# Reshaping a minibinder against a phage tail assembly chaperone

The starting design was a helical minibinder of 66 residues, lying against a phage tail assembly chaperone with its second and third helices.

Target sequence: MATKFTLQPKPTFKANVTIPRAGDEDGVLTFTFNHKPLKELADLEKLEGKTATDFLLEIIAGWALPDKFNADNLAELIENYPAAMKAITETYYRELLGQREKN

Starting binder sequence: SKEMKKVVDEAIRVIESGEGEEEKLLELMGKAYKINFPIYLRFARLSFIYLEYKDMEIKEQLRELV

This is the structural model for those sequences.
């Protein structure tokens, strides 16, 4: 059923992130992202005392892997697939601002 | 940094040209990513705002990054 437009968005949205993989085809991983107001994102981007992974932990609510979504597993994803950091970040902003995907 | 300023200046030129903006700004995001992650995040957000809305005030906000 189509979601009625409201001033307050749903707290999350799903998007597919295409992650380049060394020596392999691009992988596609579905993330559930937190819908954050632009002003809140601007504050988070300052990263005052926080890492890049901390930024991702703020914008991600979950993923479609059998592994539990948590800080350790997110860090492992980035360690194993370094291109994921940029891919996730850019997918997030593209979807949040462009809304070219369903939902 | 001097490298980041070059990226920002080129982004401004891309915006002023109005040609191939998405492709060129995505390329510049890749360069910013390698230089400084906090500035990259702001650059990416501003770039996607520009690509969606074509807001020329984004140029001034980009200048403030460096």

All structures and changes in binding described here were predicted by computer, with nothing measured in the lab.

The binder's third helix made most of the contacts. Near its beginning, Phe37, Pro38 and Leu41 gathered around the target's Leu47, with Phe37 also reaching Ala52 and Met85. The binder's Tyr40 donated a hydrogen bond to the target's Glu90, and Arg45 formed a salt bridge with the target's Glu45. Farther along, Phe48, Ile49 and Glu52 met the target's Leu97. From the second helix, Tyr33 rested on the target's Met85 and Lys86, Met29 touched Glu90, and Glu22 paired with Arg94.

A script chose the mutations, all in the binder, and applied them to the best design so far, the incumbent.

## 1. Met29→Arg, Arg42→Gln and Glu52→Arg

This mutant was predicted to associate with the target more readily than the starting design. In the second helix, Arg29 kept methionine's contact with the target's Glu90 and added a salt bridge, though it also brought positive charge near the target's Arg94. In the third helix, Gln42 lay against the target's Glu45 as arginine had. Where Glu52 had rested on the target's Leu97, Arg52 hydrogen-bonded to that residue's backbone.

Either new polar interaction could have helped, but their effects could not be separated. All three mutations were carried forward.

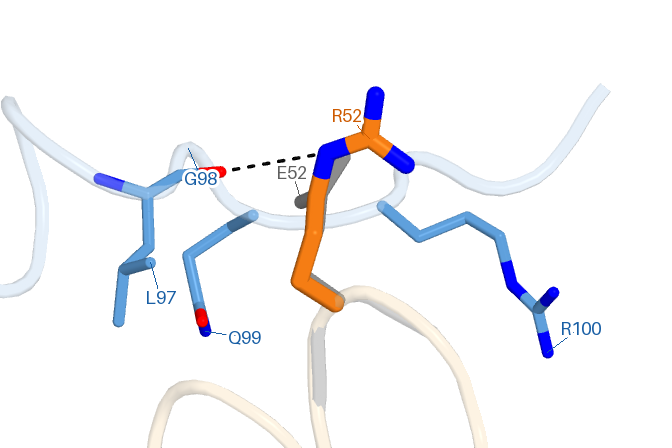
Glu52→Arg beside the target's Leu97, Gly98, Gln99 and Arg100, with the old side chain in gray, the new one in orange and target residues in blue. Here and below, any dashes link polar atoms that lie close in one sampled model; the text counts only contacts that most of the models share.

## 2. Leu41→Thr

Once Leu41→Thr was made, the modelled interaction with the target was undermined. From the third helix, leucine had touched the target's Glu45, Leu47 and Phe55. Threonine kept Glu45 and Phe55 but no longer reached Leu47. The binder's Phe37 picked up a contact with Phe55, while Arg29 stopped packing against the target's Glu90.

Threonine is shorter and more polar than leucine, so it probably filled this greasy patch less well. The incumbent kept Leu41.

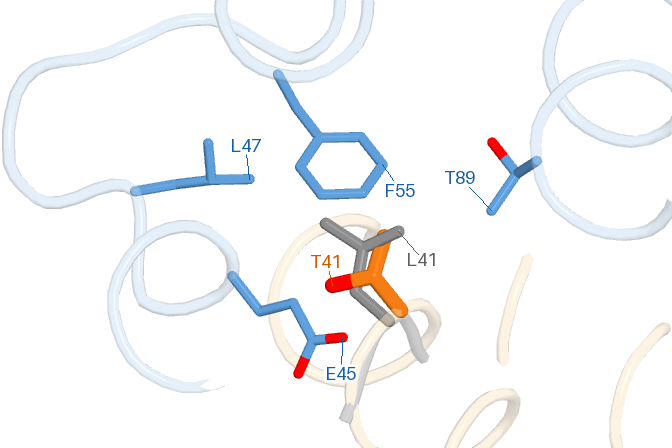
Leu41→Thr among the target's Glu45, Leu47, Phe55 and Thr89.

## 3. Phe37→Met

Under Phe37→Met, the predicted affinity moved sharply upward. Methionine touched the same target residues as phenylalanine had: Leu47, Ala52 and Met85. Next door, the binder's Pro38 gained a contact with the target's Lys46, and Tyr40 gave up its packing against Glu90 while keeping the hydrogen bond.

These small shifts hardly explained so large a gain. Perhaps a flexible hydrophobic chain fitted the patch better than a rigid ring and let the start of the third helix settle. Met37 joined the incumbent.

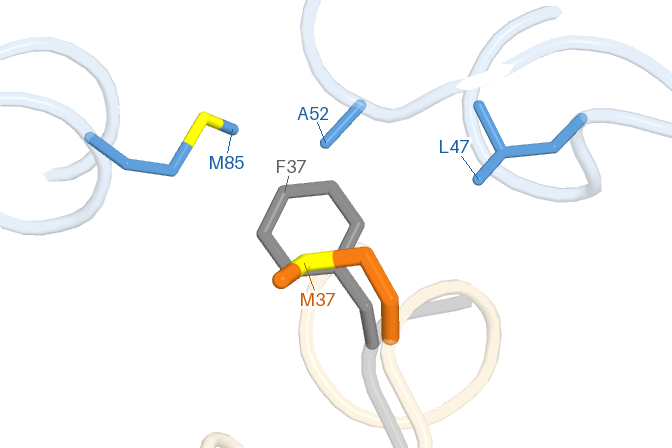
Phe37→Met with the target's Leu47, Ala52 and Met85.

## 4. Tyr40→Trp and Arg52→Asn

Together, Tyr40→Trp and Arg52→Asn appeared to impair predicted binding severely. The mutant could not be placed reliably on the target, so its contacts were unknown.

Both original residues had made hydrogen bonds from the third helix, Tyr40 to the target's Glu90 and Arg52 to the backbone of Leu97. Tryptophan lacks tyrosine's hydroxyl, and asparagine has much less reach than arginine, so either bond might have been lost. Neither mutation was kept.

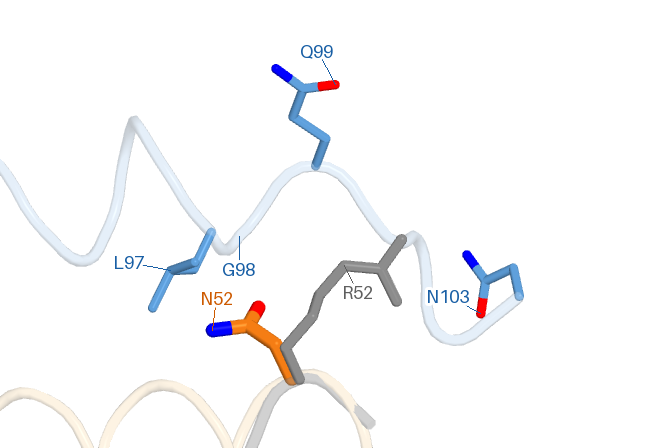
Arg52→Asn near the target's Leu97, Gly98, Gln99 and Asn103.

## 5. Glu22→Leu, Phe48→Val and Leu51→Arg

With these three mutations, the complex was predicted to form far less readily, and no dependable binding position emerged. In the incumbent, Glu22 only grazed the target's Lys102, and Leu51 only grazed Gln99. Phe48, by contrast, lay against the target's Glu90, Tyr93 and Arg94.

Shrinking that well-connected ring to valine was the most obvious suspect, although the other two mutations could not be cleared. The incumbent stood.

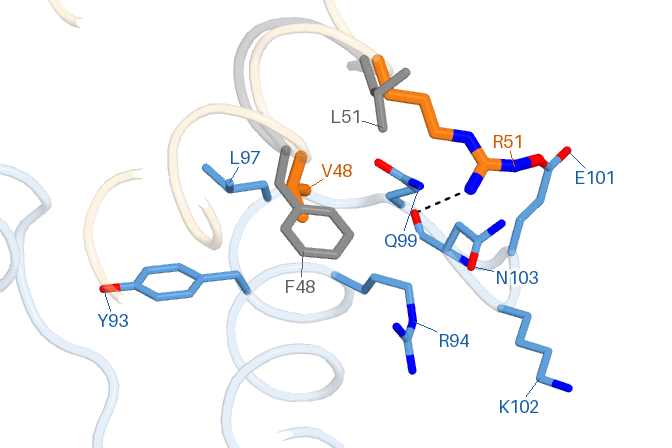
Phe48→Val and Leu51→Arg alongside the target's Tyr93, Arg94, Leu97, Gln99 and nearby residues.

## 6. Tyr40→Asp and Phe48→Tyr

According to the prediction, this mutant bound much worse than the incumbent, again without a trustworthy arrangement on the target.

Aspartate would replace a hydrogen-bond donor with a short, negative side chain near the target's equally negative Glu90. Tyrosine at binder position 48 would keep the ring but need room and a partner for its hydroxyl around the target's Glu90, Tyr93 and Arg94. Either could have been costly, and both were discarded.

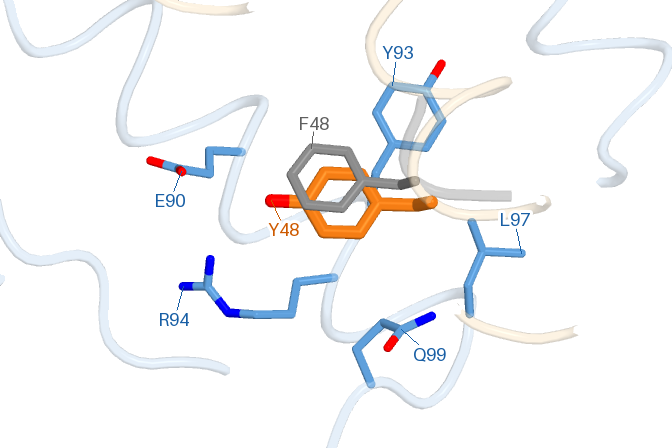
Phe48→Tyr with the target's Glu90, Tyr93, Arg94, Leu97 and Gln99.

## 7. Leu41→Asn

The Leu41→Asn mutant was expected to associate far less readily than the incumbent. Like threonine, asparagine held on to the target's Glu45 and Phe55 and lost Leu47. This time the binder's Met37 lost Leu47 too, and Arg29 shifted relative to the target's Glu90 and Arg94.

A new hydrogen bond from Tyr33 to the backbone of the target's Pro82, and a contact between Tyr40 and the target's Thr89, evidently did not compensate. Both polar replacements suggested that position 41 needed a hydrophobic side chain able to reach Leu47. Leucine stayed.

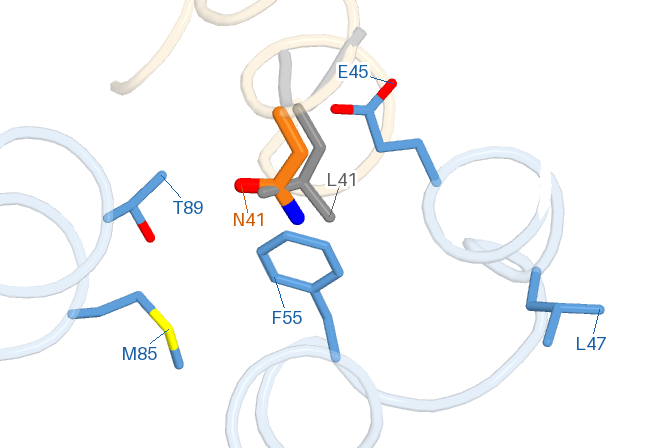
Leu41→Asn among the target's Glu45, Leu47, Phe55, Met85 and Thr89.

## 8. Tyr33→Phe and Pro38→Lys

Once this pair was introduced, the computed interaction was badly weakened. Phe33, in the second helix, preserved tyrosine's contacts with the target's Met85 and Lys86. Pro38 had touched the target's Lys46 and Leu47, but Lys38 touched only Lys46. Met37 also came away from Leu47, while Tyr40 gained the target's Thr89.

Loosened packing around Leu47 was again a plausible cause, perhaps aggravated by placing lysine beside lysine. A role for the missing hydroxyl at position 33 could not be excluded. Both mutations were dropped.

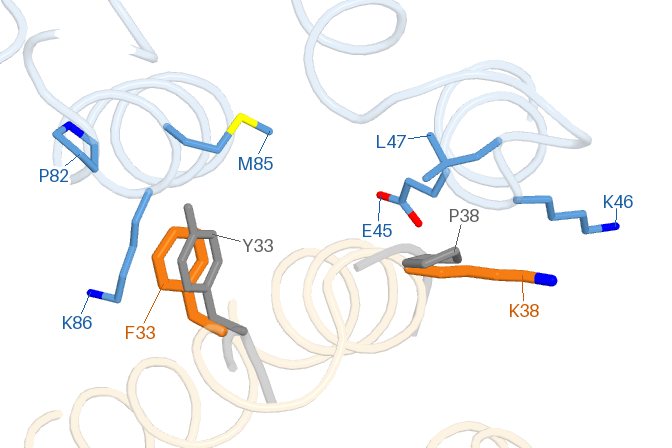
Tyr33→Phe and Pro38→Lys facing the target's Glu45, Lys46, Leu47, Pro82, Met85 and Lys86.

## 9. Leu25→Phe and Ile49→Met

Under these two mutations, the modelled affinity rose. Position 25, in the second helix, made no consistent contact with the target as either leucine or phenylalanine. Met49 rested on the target's Leu97 just as isoleucine had, and the binder's Tyr40 recovered its packing against Glu90.

The contacts gave little explanation. Methionine might have moulded itself better to Leu97, or Phe25 might have adjusted the binder's own packing. Both passed into the new incumbent.

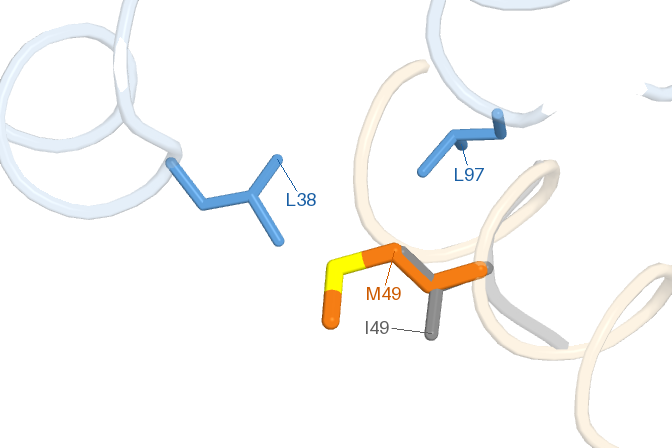
Ile49→Met near the target's Leu38 and Leu97.

## 10. Gly30→Gln and Arg52→Glu

Gly30→Gln with Arg52→Glu appeared to reduce predicted binding. In the second helix, glutamine leaned on the target's Lys86, which glycine had scarcely touched. Returning position 52 to glutamate exchanged the hydrogen bond to the backbone of the target's Leu97 for simple packing on that residue.

A charged carboxylate is a poor partner for leucine and cannot donate a hydrogen bond, which may have outweighed the added contact. Gln30 could also have been at fault. The incumbent was unchanged.

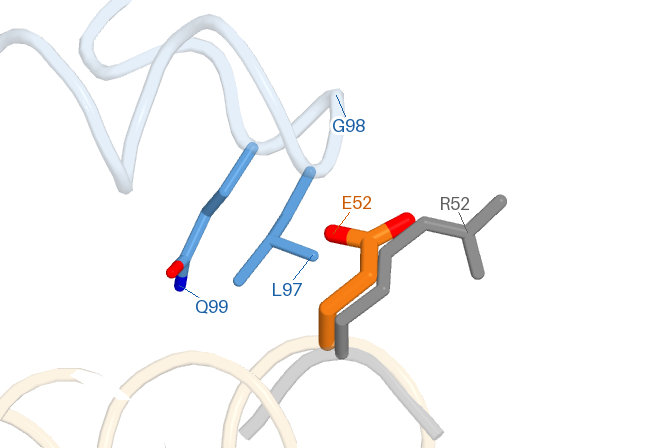
Arg52→Glu beside the target's Leu97, Gly98 and Gln99.

## 11. Gly30→Ser and Arg52→Ile

Upon these mutations, the complex formed more readily in the prediction. Ser30 turned glycine's glancing contact with the target's Lys86 into a hydrogen bond. Ile52 surrendered arginine's backbone bond and nestled against the target's Leu97 and Gln99, while the binder's Tyr53 gained a hydrogen bond to the Leu97 backbone.

Position 52 therefore did not have to supply that bond itself. Hydrophobic cover for Leu97 and a small polar partner for Lys86 were both reasonable sources of the gain, and both mutations were retained.

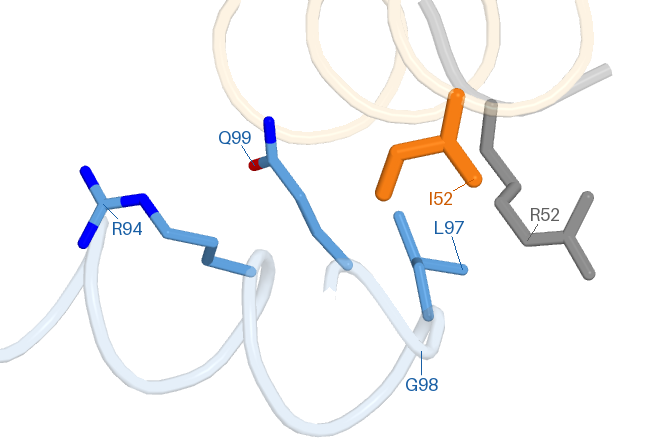
Arg52→Ile with the target's Arg94, Leu97, Gly98 and Gln99.

## 12. Leu26→Ile

According to the prediction, the Leu26→Ile mutant bound about as well as the incumbent. From the second helix, leucine had only brushed the target's Lys86, and isoleucine made no lasting contact. A conservative swap at the edge of the interface apparently mattered little, and Leu26 remained.

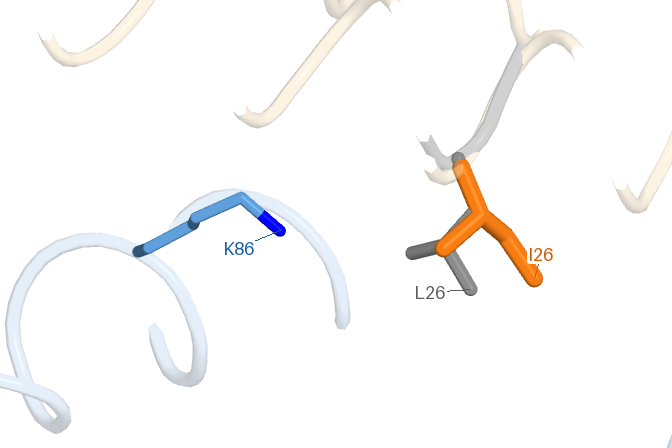
Leu26→Ile near the target's Lys86.

## 13. Leu26→Trp, Leu41→Ile and Ile52→Leu

This mutant was predicted to associate much less readily than the incumbent, and its placement on the target was uncertain.

Tryptophan added considerable bulk at the rim near the target's Lys86. The other swaps kept size and hydrophobicity but moved a branch point, which could have altered the fit against the target's Leu47 and Phe55 at position 41, or Leu97 and Gln99 at position 52. No single mutation could be blamed, and none was kept.

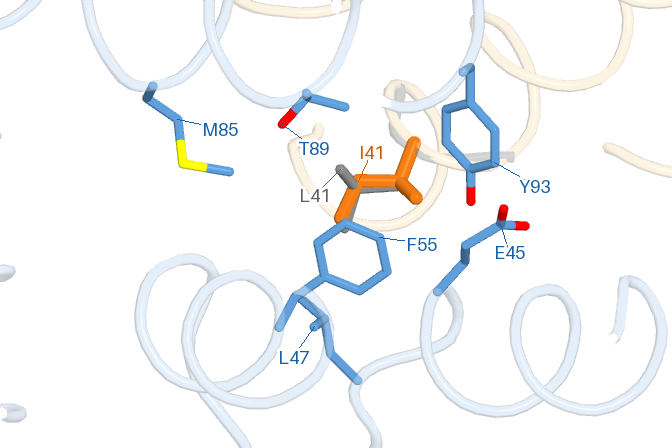
Leu41→Ile, with the mutant laid onto the earlier design's pose, among the target's Glu45, Leu47, Phe55, Met85, Thr89 and Tyr93.

## 14. Gln42→Asn

Once Gln42→Asn was made, the predicted interaction weakened considerably. Glutamine had lain against the target's Glu45, whereas asparagine, one methylene shorter, only just reached it. The binder's Pro38 also lost its contact with the target's Lys46.

Arginine and glutamine had both reached Glu45, so length probably mattered here, since the amide alone was not enough. Gln42 stayed.

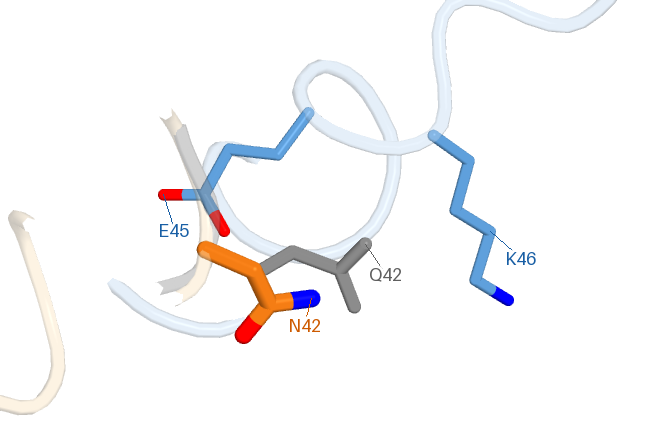
Gln42→Asn beside the target's Glu45 and Lys46.

## 15. Arg45→Tyr

Under Arg45→Tyr, the computed affinity fell steeply, and no convincing bound arrangement was found. From the middle of the third helix, arginine had stretched across the target's Ala42, Glu45 and Tyr93 and formed a salt bridge with Glu45.

Tyrosine offers packing surface but neither positive charge nor the same flexibility, which likely explained the loss. The incumbent kept its arginine.

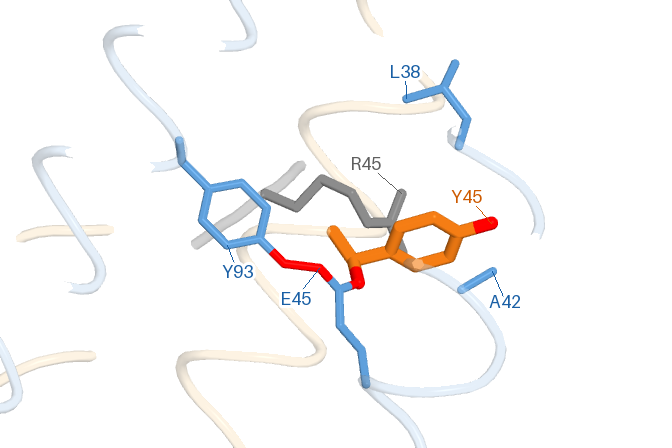
Arg45→Tyr with the target's Leu38, Ala42, Glu45 and Tyr93.

## 16. Tyr40→Trp and Ile52→Arg

This combination appeared to damage modelled binding heavily. Trp40 lay against the target's Lys86 and Thr89, abandoning tyrosine's packing and hydrogen bond with Glu90. Arg52 bonded to the backbone of the target's Leu97 again and touched Gln99. Meanwhile, the binder's Tyr53 lost its own bond to Leu97, and Met37 lost the target's Leu47.

Earlier incumbents had accommodated Arg52, while both Trp40 mutants fared very poorly. That pointed toward tryptophan, although it was never tested alone. Neither mutation was adopted.

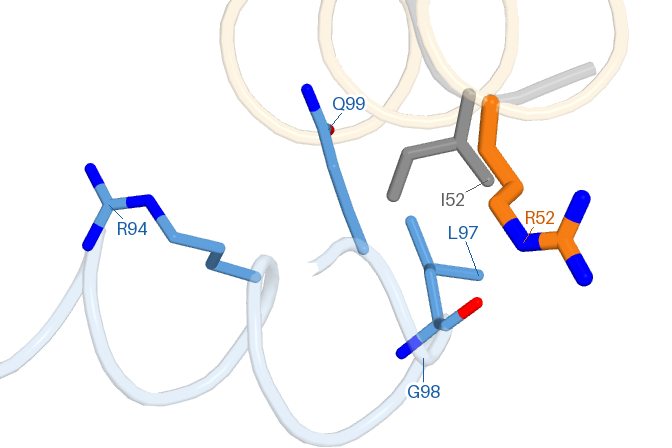
Ile52→Arg beside the target's Arg94, Leu97, Gly98 and Gln99.

## 17. Arg45→Pro

Upon Arg45→Pro, the complex was predicted to form far less readily, with no reliable position for the binder. Proline could not reproduce arginine's salt bridge to the target's Glu45 and offered little reach toward Ala42 and Tyr93. It also lacks a backbone amide hydrogen and may have distorted the third helix. As with tyrosine, the missing charge was a likely contributor, and Arg45 was retained.

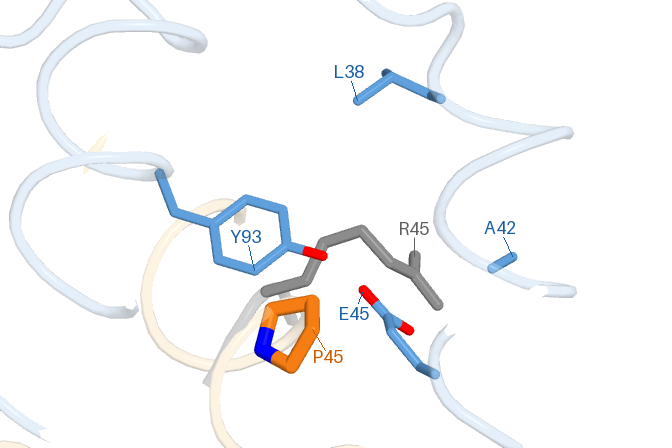
Arg45→Pro, with the mutant laid onto the earlier design's pose, near the target's Leu38, Ala42, Glu45 and Tyr93.

## The resulting design

The best design overall was mutant 11, which had a confidently modelled interface and was predicted to bind far better than the starting design. Its net mutations were Leu25→Phe, Met29→Arg, Gly30→Ser, Phe37→Met, Arg42→Gln, Ile49→Met and Glu52→Ile.

Final binder sequence: SKEMKKVVDEAIRVIESGEGEEEKFLELRSKAYKINMPIYLQFARLSFMYLIYKDMEIKEQLRELV

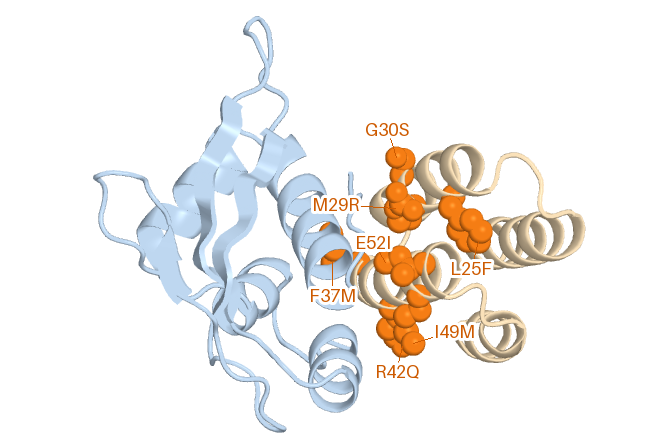
The whole final complex, with the target in pale blue, the binder in pale orange and side chains that differ from the start as orange spheres.

## What this target wants

The predictions favored close hydrophobic packing around the target's Leu47, supplied by the binder's Met37, Pro38 and Leu41. Flexible methionine did much better than phenylalanine at position 37. Beside that patch, the target's Glu45 was best served by a positively charged Arg45 and a side chain with glutamine's reach at position 42. These preferences had the clearest support, with single mutations testing positions 37, 41, 42 and 45.

Evidence elsewhere came from combined mutations. It favored Tyr40 as a hydrogen-bond donor and Arg29 as a charged partner for the target's Glu90, Phe48 against Tyr93 and Arg94, and a small, polar Ser30 for Lys86. Around the target's Leu97, the preferred arrangement was hydrophobic Met49 and Ile52, with Tyr53 bonding to the backbone.

The predictions argued against small polar residues at binder position 41, shortening Gln42, and replacing Arg45. More tentatively, they warned against exchanging Tyr40 or Phe48, even for another aromatic residue, and against changes that pulled the binder away from the target's Leu47.